A nanobody against a bacterial DUF2283 domain

The surface this nanobody covers on its target, a bacterial DUF2283 domain-containing protein, is made of beta strands and their adjoining loops. Aspartates and glutamates are plentiful there, interspersed with tyrosine, valine and small polar residues.

Target sequence: MKLNYYPETDSLYIDLSERPSVESREVSEGVVLDYDAQGNLVGIDIDNASKKVQLKELILSKLPGKVQTIAAWRIAT

Starting nanobody: EVQLVESGGGLVQAGGSLRLSCAASGFAVSEAKTTWYRQAPGKEREWVAAIYSSGLTIYADSVKGRFTISRDNSKNTVYLQMNSLKPEDTAVYYCNVRFYDSDGELQAYWGQGTQVTVSS

Co-folded model of the target and the binder:
């Protein structure tokens, strides 16, 4: 799972799968879900992300992989 | 090489129409999300409309019913048809594209912008 933040547009794309997106749905203003050909969610796209999502902190809890704590976030300036 | 060239801006009277173009090279617009942004002097940049690779179009509330985003894959170009223009639509309009590169990494690129001026 990849989180891609674009500071110049204030947009966040959450990449959930390598499968291509073939269908998209706007669920609220500037929030779009991307789906593959099988109807599986492959991405979440959020416009105006700093106004909708807390970007200063990422907490991962109980994921099956190993957790690496990052001492500080680097936000593109 | 990825390039985006906006065109179609200009001076128009209120109530008029313009069509902006974002001509792309180095990638296929059918595989990208293309978003139009605008920025007026002294204001924050705001998103206006987007077209997804899937063909979904979305609009900011301030432009719904007046603006239409579309694409022509044969010309590798995305358009913004702006109707019923108001003085508050005056801004520099930028296209932004987002797509997966050949390494599978999600990349984003900007055009240089085109000026739209709506006179009262």
């Amino acid at each position: 799972m990849k989180l891609n933040y674009y500071p110049e547009t204030d947009s966040l794309y959450i990449d959930l799968s390598e499968r291509p997106s073939v269908e998209s749905r706007e669920v609220s203003e500037g929030v779009v879900l991307d789906y593959d050909a099988q109807g599986n969610l492959v991405g979440i796209d959020i416009d105006n992300a700093s106004k909708k999502v807390q970007l200063k902190e990422l907490i991962l809890s109980k994921l099956p992989g190993k957790v690496q704590t990052i001492a500080a976030w680097r936000i593109a300036t | 090489e990825v390039q985006l060239v906006e065109s179609g801006g200009g001076l128009v009277q209120a109530g008029g129409s313009l069509r902006l173009s974002c001509a792309a090279s180095g990638f296929a617009v059918s595989e990208a999300k293309t978003t139009w942004y605008r920025q007026a002097p002294g204001k924050e940049r705001e998103w206006v409309a987007a077209i997804y690779s899937s063909g979904l179009t979305i609009y900011a509330d301030s432009v719904k019913g007046r603006f239409t985003i579309s694409r022509d894959n044969s010309k590798n170009t995305v358009y913004l048809q702006m109707n019923s223009l108001k003085p508050e639509d005056t801004a520099v309009y930028y296209c932004n594209v987002r797509f997966y590169d050949s390494d599978g990494e999600l990349q984003a690129y900007w055009g240089q912008g085109t000026q739209v001026t709506v006179s009262s």

Residues are numbered sequentially along each chain, without an antibody numbering scheme. All structures and binding outcomes here are computed, and none is measured. Each candidate mutates the baseline, the best binder so far, and is compared with it.

The first candidate is Y100R, in CDR3, where the binder's Tyr100 rests against the target's Asp15 and hydrogen-bonds to it. The prediction makes Y100R a winner for binding, and it becomes the baseline. Arg100 forms a salt bridge with Asp15 and lies against the target's Glu18, so a positive charge probably suits this acidic patch better than a neutral ring.

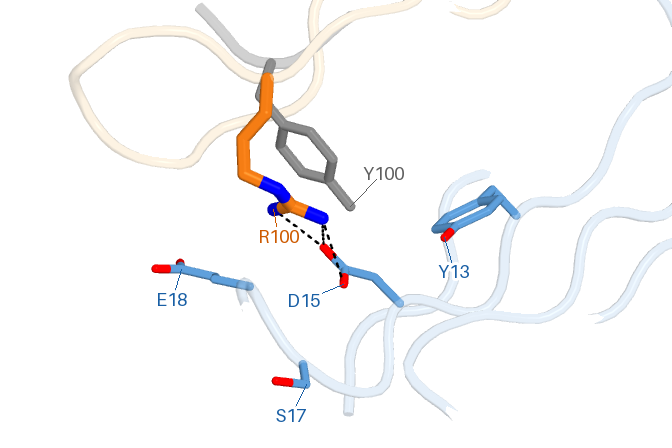
Y100R beside the target's Asp15 and Glu18, with the old side chain gray, the new one orange and target residues blue. Dashes in these pictures mark polar contacts in a single prediction; the text counts only contacts that most of the models share.

L106F enlarges a CDR3 leucine that touches the target's Tyr13 and Asp15. The predicted outcome is essentially no change in affinity, and the baseline stands. Phe106 keeps Tyr13 but leaves Asp15, while the binder's Ala108 loses the target's Tyr6. The ring seems to be tolerated without adding anything.

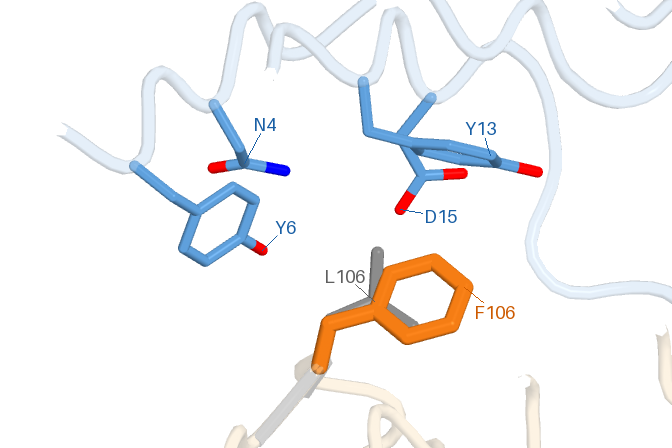
L106F with the target's Tyr6, Tyr13 and Asp15.

L56I alters a CDR2 leucine lying across the target's Ser24, Arg25 and Val32. Its computed effect is to lower affinity, so it is dropped. Ile56 no longer reaches Val32, and the binder's Asp61 comes away from the target's Glu29. Branching closer to the backbone may fit this surface less well.

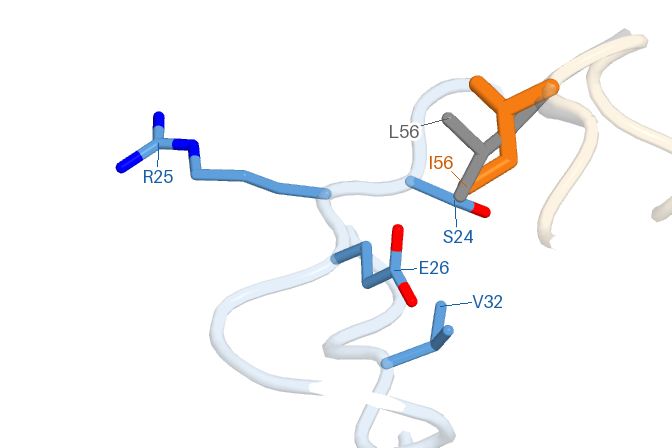
L56I with the target's Ser24, Arg25 and Val32.

S54R+L56I+L106A changes both leucines along with CDR2's Ser54, which touches the target's Val22 and Glu23 and hydrogen-bonds to Ser24. In this binder, the combination is predicted to reduce binding sharply, and it is discarded. No reliable pose emerges, so contacts cannot explain the loss, although L56I is already unfavorable alone.

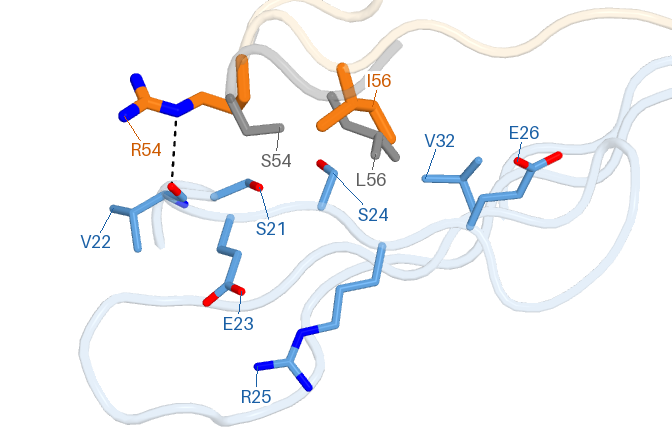
L56I and S54R near the target's Val22, Ser24 and Val32.

S54K+I58Y+L106Q again replaces Ser54 and Leu106, together with CDR2's Ile58, which rests on the target's Glu26 and Val32. The model suggests that this greatly hinders recognition, and the baseline is retained. The binder's placement is again too uncertain to read, and no single mutation can be blamed.

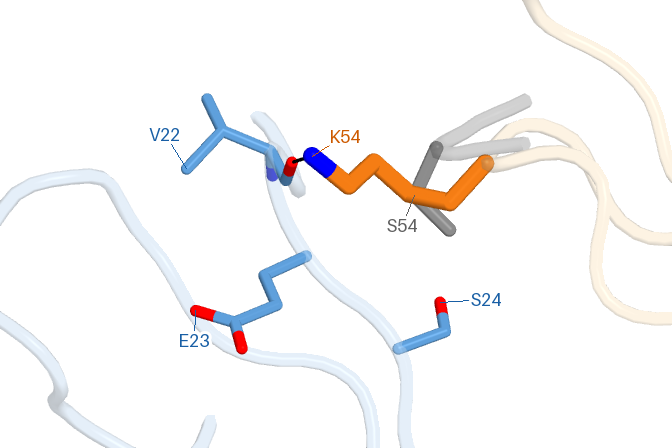
S54K near the target's Val22, Glu23 and Ser24.

A108M lengthens a CDR3 alanine that touches the target's Tyr6. It comes out a predicted winner and joins Y100R in the baseline. Met108 holds Tyr6 and also reaches the target's Thr9, suggesting that a flexible nonpolar chain covers surface a methyl group leaves open.

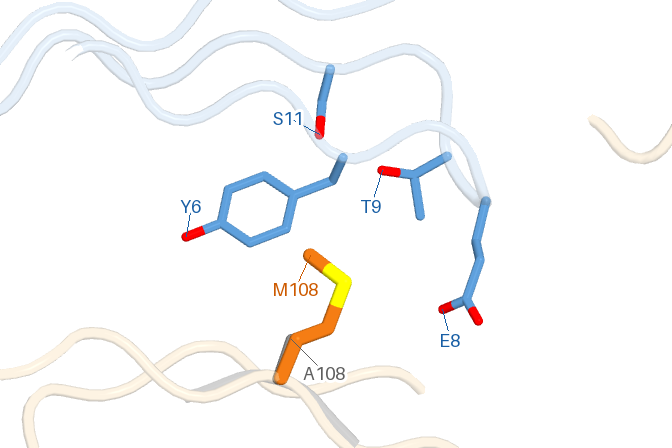
A108M with the target's Tyr6 and Thr9.

R100I+G104R+L106I changes the CDR3 residues that bridge to the target's Asp15, graze Glu18 and rest on Tyr13, respectively. The predicted outcome is a loss of affinity, and the candidate is set aside. Arg104 hydrogen-bonds to the Glu18 backbone and Ile106 touches Tyr6 and Tyr13, but Ile100 has no stable partner. The binder's Glu105 also loses its salt bridge to the target's Lys2. The new contacts apparently cannot repay the lost charge pairs.

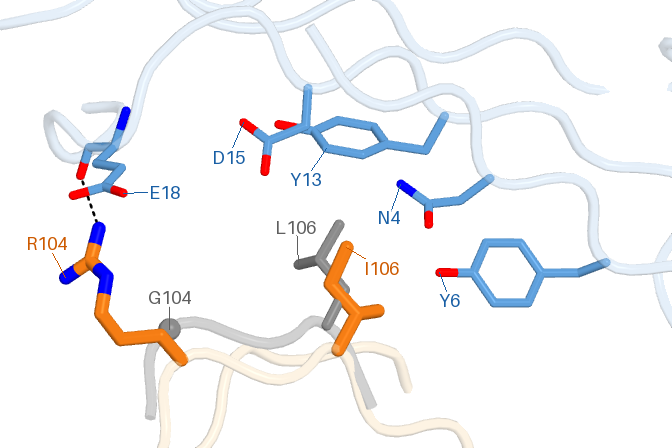
L106I and G104R with the target's Tyr6, Tyr13 and Glu18.

S54A+R100W+M108Q replaces the binder's partners for the target's Ser24, Asp15 and Thr9. Together these mutations lower the computed affinity, and none is kept. Ala54 touches only Glu23, Trp100 settles on Tyr13, and Gln108 retains only Tyr6. The loss may reflect the missing hydrogen bond, salt bridge or packing, which this candidate cannot separate.

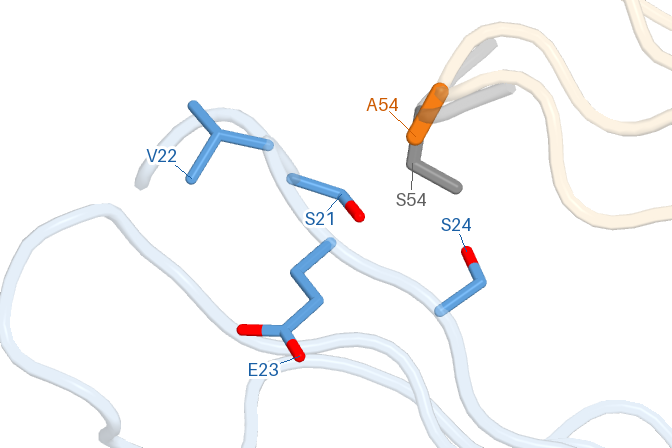
S54A with the target's Glu23 and Ser24.

Y52R+S54R+G104A changes Ser54, Gly104 and CDR2's Tyr52, which lies against the target's Val32 and Asp45 and hydrogen-bonds to the latter. In this binder, the set is expected to reduce binding, so the baseline stays. Arg52 forms salt bridges with the target's Asp34 and Asp45, but Arg54 touches only Val22, Ala104 has no lasting contact, and the binder's Arg100 leaves Glu18. Extra positive charge is evidently no guarantee, even on an acidic surface.

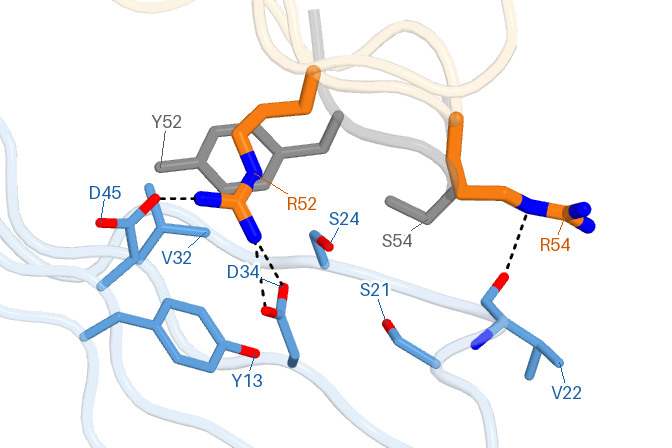
Y52R and S54R with the target's Val22, Asp34 and Asp45.

L56I returns, now alongside Met108, with the binder's Leu56 still spanning the target's Ser24, Arg25 and Val32. The model suggests that it hinders recognition, and leucine stays. Ile56 touches only Ser24. Losing Val32 in both tests supports the inference that leucine's shape matters.

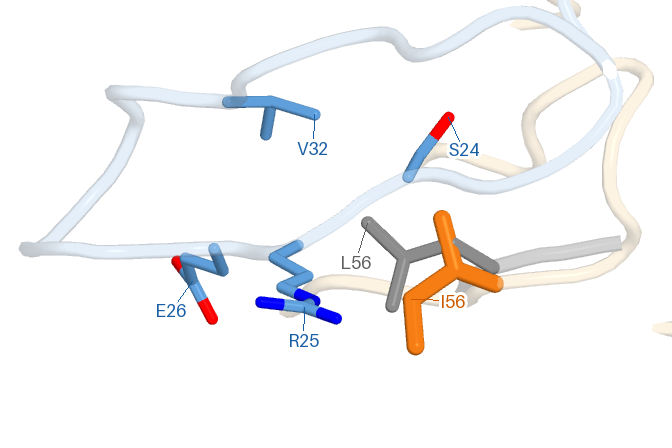
L56I with the target's Ser24, Arg25 and Val32.

R98S shortens a CDR3 arginine that lies against the target's Tyr6 and Tyr13 and forms a salt bridge with Asp45. The prediction marks it a heavy loser, and it is rejected. Ser98 makes no sustained contact, and the binder's Met108 slips off Thr9. Arginine probably supplies both packing and a well-placed charge, and serine offers neither.

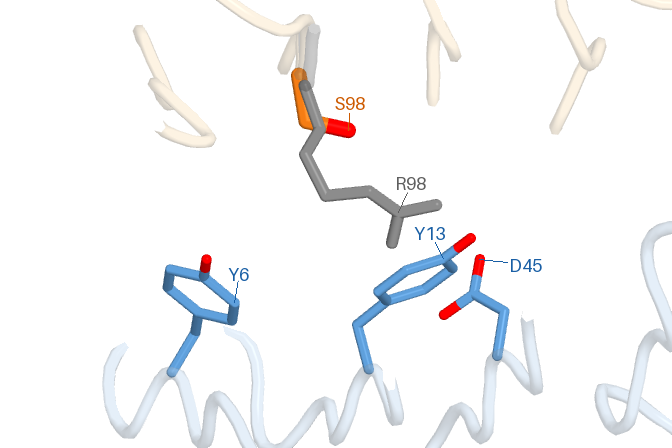
R98S with the target's Tyr6, Tyr13 and Asp45.

L106F is also retried with Met108 present, the binder's Leu106 still touching the target's Tyr13 and Asp15. Predicted affinity is about unchanged, and the baseline holds. Phe106 again contacts only Tyr13, which seems to accept either hydrophobic partner.

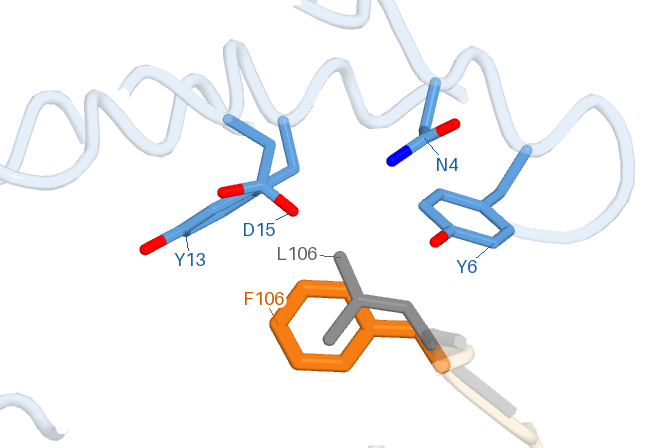
L106F with the target's Tyr6, Tyr13 and Asp15.

S54I+R100E+L106D replaces residues that meet the target's Ser24, Asp15 and Tyr13, respectively. The computed effect is lower affinity, and the candidate is dropped. Ile54 touches Ser24 without a hydrogen bond, Glu100 finds no steady partner, and Asp106 trades its packing for a hydrogen bond to the target's Tyr6. Repulsion between the new carboxylates and the acidic surface plausibly contributes.

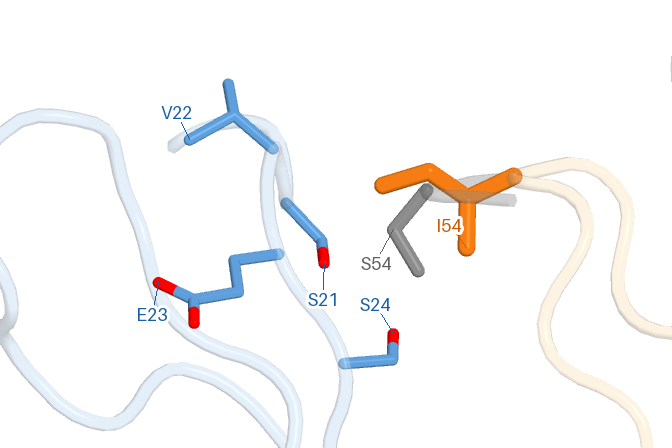
S54I with the target's Glu23 and Ser24.

K33S replaces the CDR1 lysine that forms a salt bridge with the target's Asp45. In this binder, it is predicted to reduce binding severely, and lysine is retained. The model finds no dependable pose. Since only one residue changes, the charge pair may well help anchor the complex.

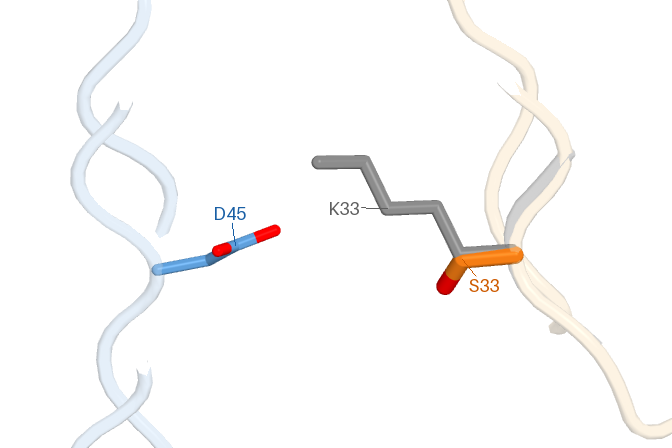
K33S, laid onto the baseline's pose, beside the target's Asp45.

R98Y puts a ring in place of the arginine that joins the target's Tyr6, Tyr13 and Asp45. The model suggests that it strongly hinders recognition, and it is not adopted. Tyr98 keeps Tyr6 and hydrogen-bonds to the target's Thr9 and Ser11, but abandons Tyr13 and Asp45. Bulk and neutral hydrogen bonds appear to be poor substitutes for those contacts.

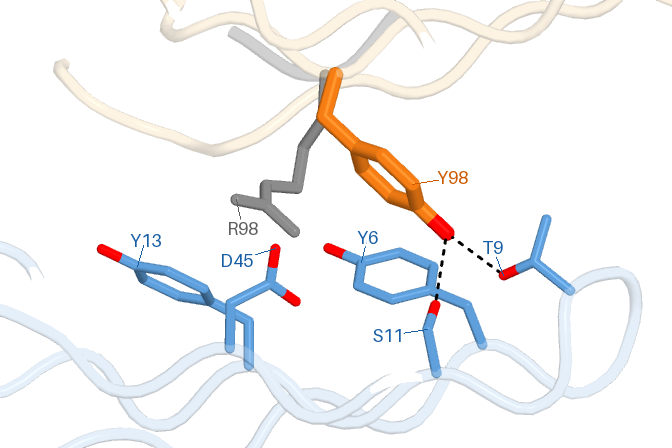
R98Y with the target's Tyr6, Thr9, Ser11 and Asp45.

E31N+I58T+L106F changes CDR1's Glu31, which has no regular contact, Ile58 on the target's Glu26 and Val32, and Leu106 on Tyr13 and Asp15. The trio is a predicted winner and becomes the baseline. Asn31 remains free, Thr58 keeps only Glu26, and Phe106 only Tyr13. Elsewhere, the binder's Lys33 and Leu56 gain packing on Asp45 and Glu26, respectively, and Arg100 hydrogen-bonds to the target's Ser17 backbone. Shedding a negative charge or subtly reseating the binder could help, but no one mutation can be credited, and L106F alone is predicted to be neutral.

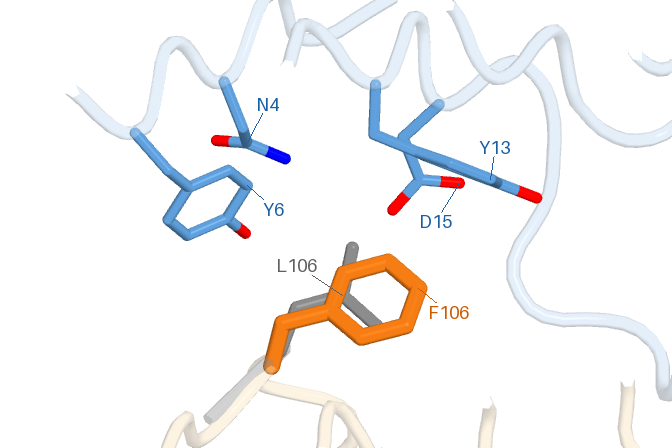
L106F with the target's Tyr6, Tyr13 and Asp15.

Q107K alters a CDR3 glutamine with no persistent target contact. The predicted outcome is little change in affinity, so glutamine stays. Lys107 likewise finds no partner, probably lying too far from the target. The binder's Glu105 loses its salt bridge to the target's Lys2 at no evident cost.

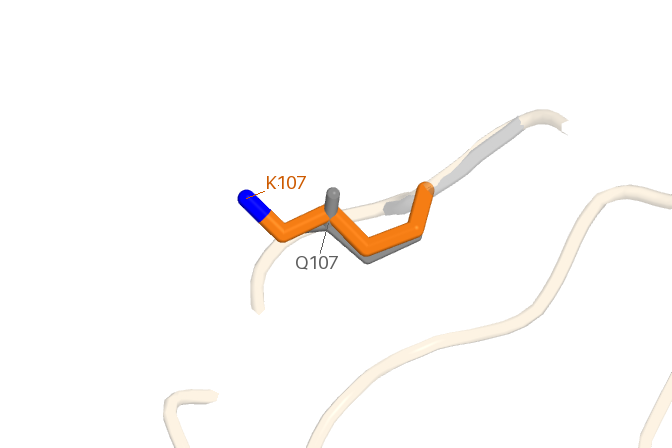
Q107K, with no target residue close enough to be drawn.

Y59I+R98K+R100Y changes CDR2's Tyr59, which grazes the target's Glu29, and the arginines paired with Asp45 and Asp15. It lowers computed affinity steeply and is rejected. Ile59 still grazes Glu29, Lys98 turns toward the target's Thr9 and Ser11, and Tyr100 only brushes Tyr6. Both salt bridges vanish, as does the hydrogen bond from the binder's Tyr52 to Asp45. These losses are the likely cause, though the mutations are not separated.

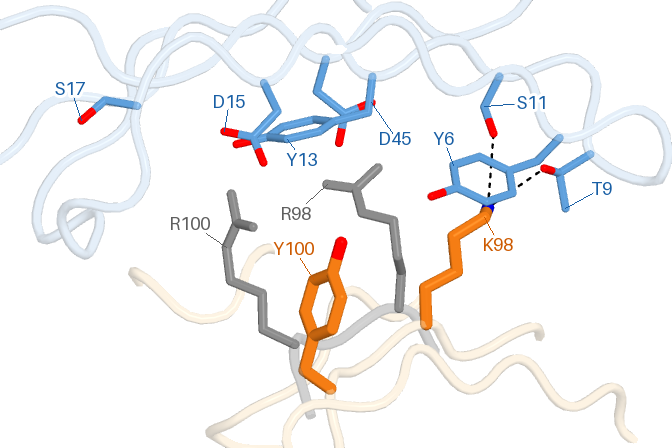
R98K and R100Y with the target's Thr9, Ser11, Asp15 and Asp45.

The best design overall is therefore E31N+I58T+Y100R+L106F+A108M, predicted to bind far better than the starting nanobody, with a confidently modelled interface.

Final nanobody: EVQLVESGGGLVQAGGSLRLSCAASGFAVSNAKTTWYRQAPGKEREWVAAIYSSGLTTYADSVKGRFTISRDNSKNTVYLQMNSLKPEDTAVYYCNVRFRDSDGEFQMYWGQGTQVTVSS

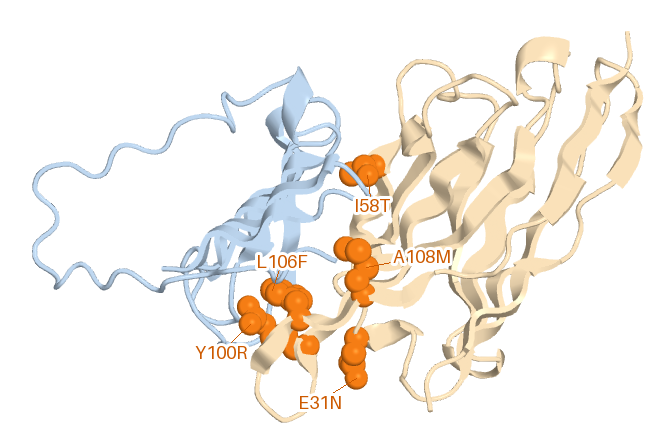
The final complex, with the target pale blue, the binder pale orange and side chains that differ from the start as orange spheres.

For this target, the predictions favor positive charges placed at particular carboxylates. The binder's Lys33 pairs with Asp45 and Asp47, Arg98 with Asp45 while lying against Tyr6 and Tyr13, and Arg100 with Asp15. Around them, they favor leucine at binder position 56 to reach the target's Val32, methionine at 108 to cover Tyr6 and Thr9, and leucine or phenylalanine at 106 against Tyr13. The binder's Tyr52 and Ser54 hydrogen-bond to Asp45 and Ser24 and seem worth keeping, though they are changed only in combinations, and Asn31 and Thr58 are likewise supported only as part of a set. Framework residues Tyr37, Arg45, Trp47, Asp61 and Trp110 complete the interface but are untested.

The predictions disfavor replacing the binder's Lys33 or Arg98, putting isoleucine at 56 and, less certainly, giving up Arg100 or bringing acidic side chains near the target's Asp15. Added positive charge appears useful only where it reaches a partner without displacing existing contacts.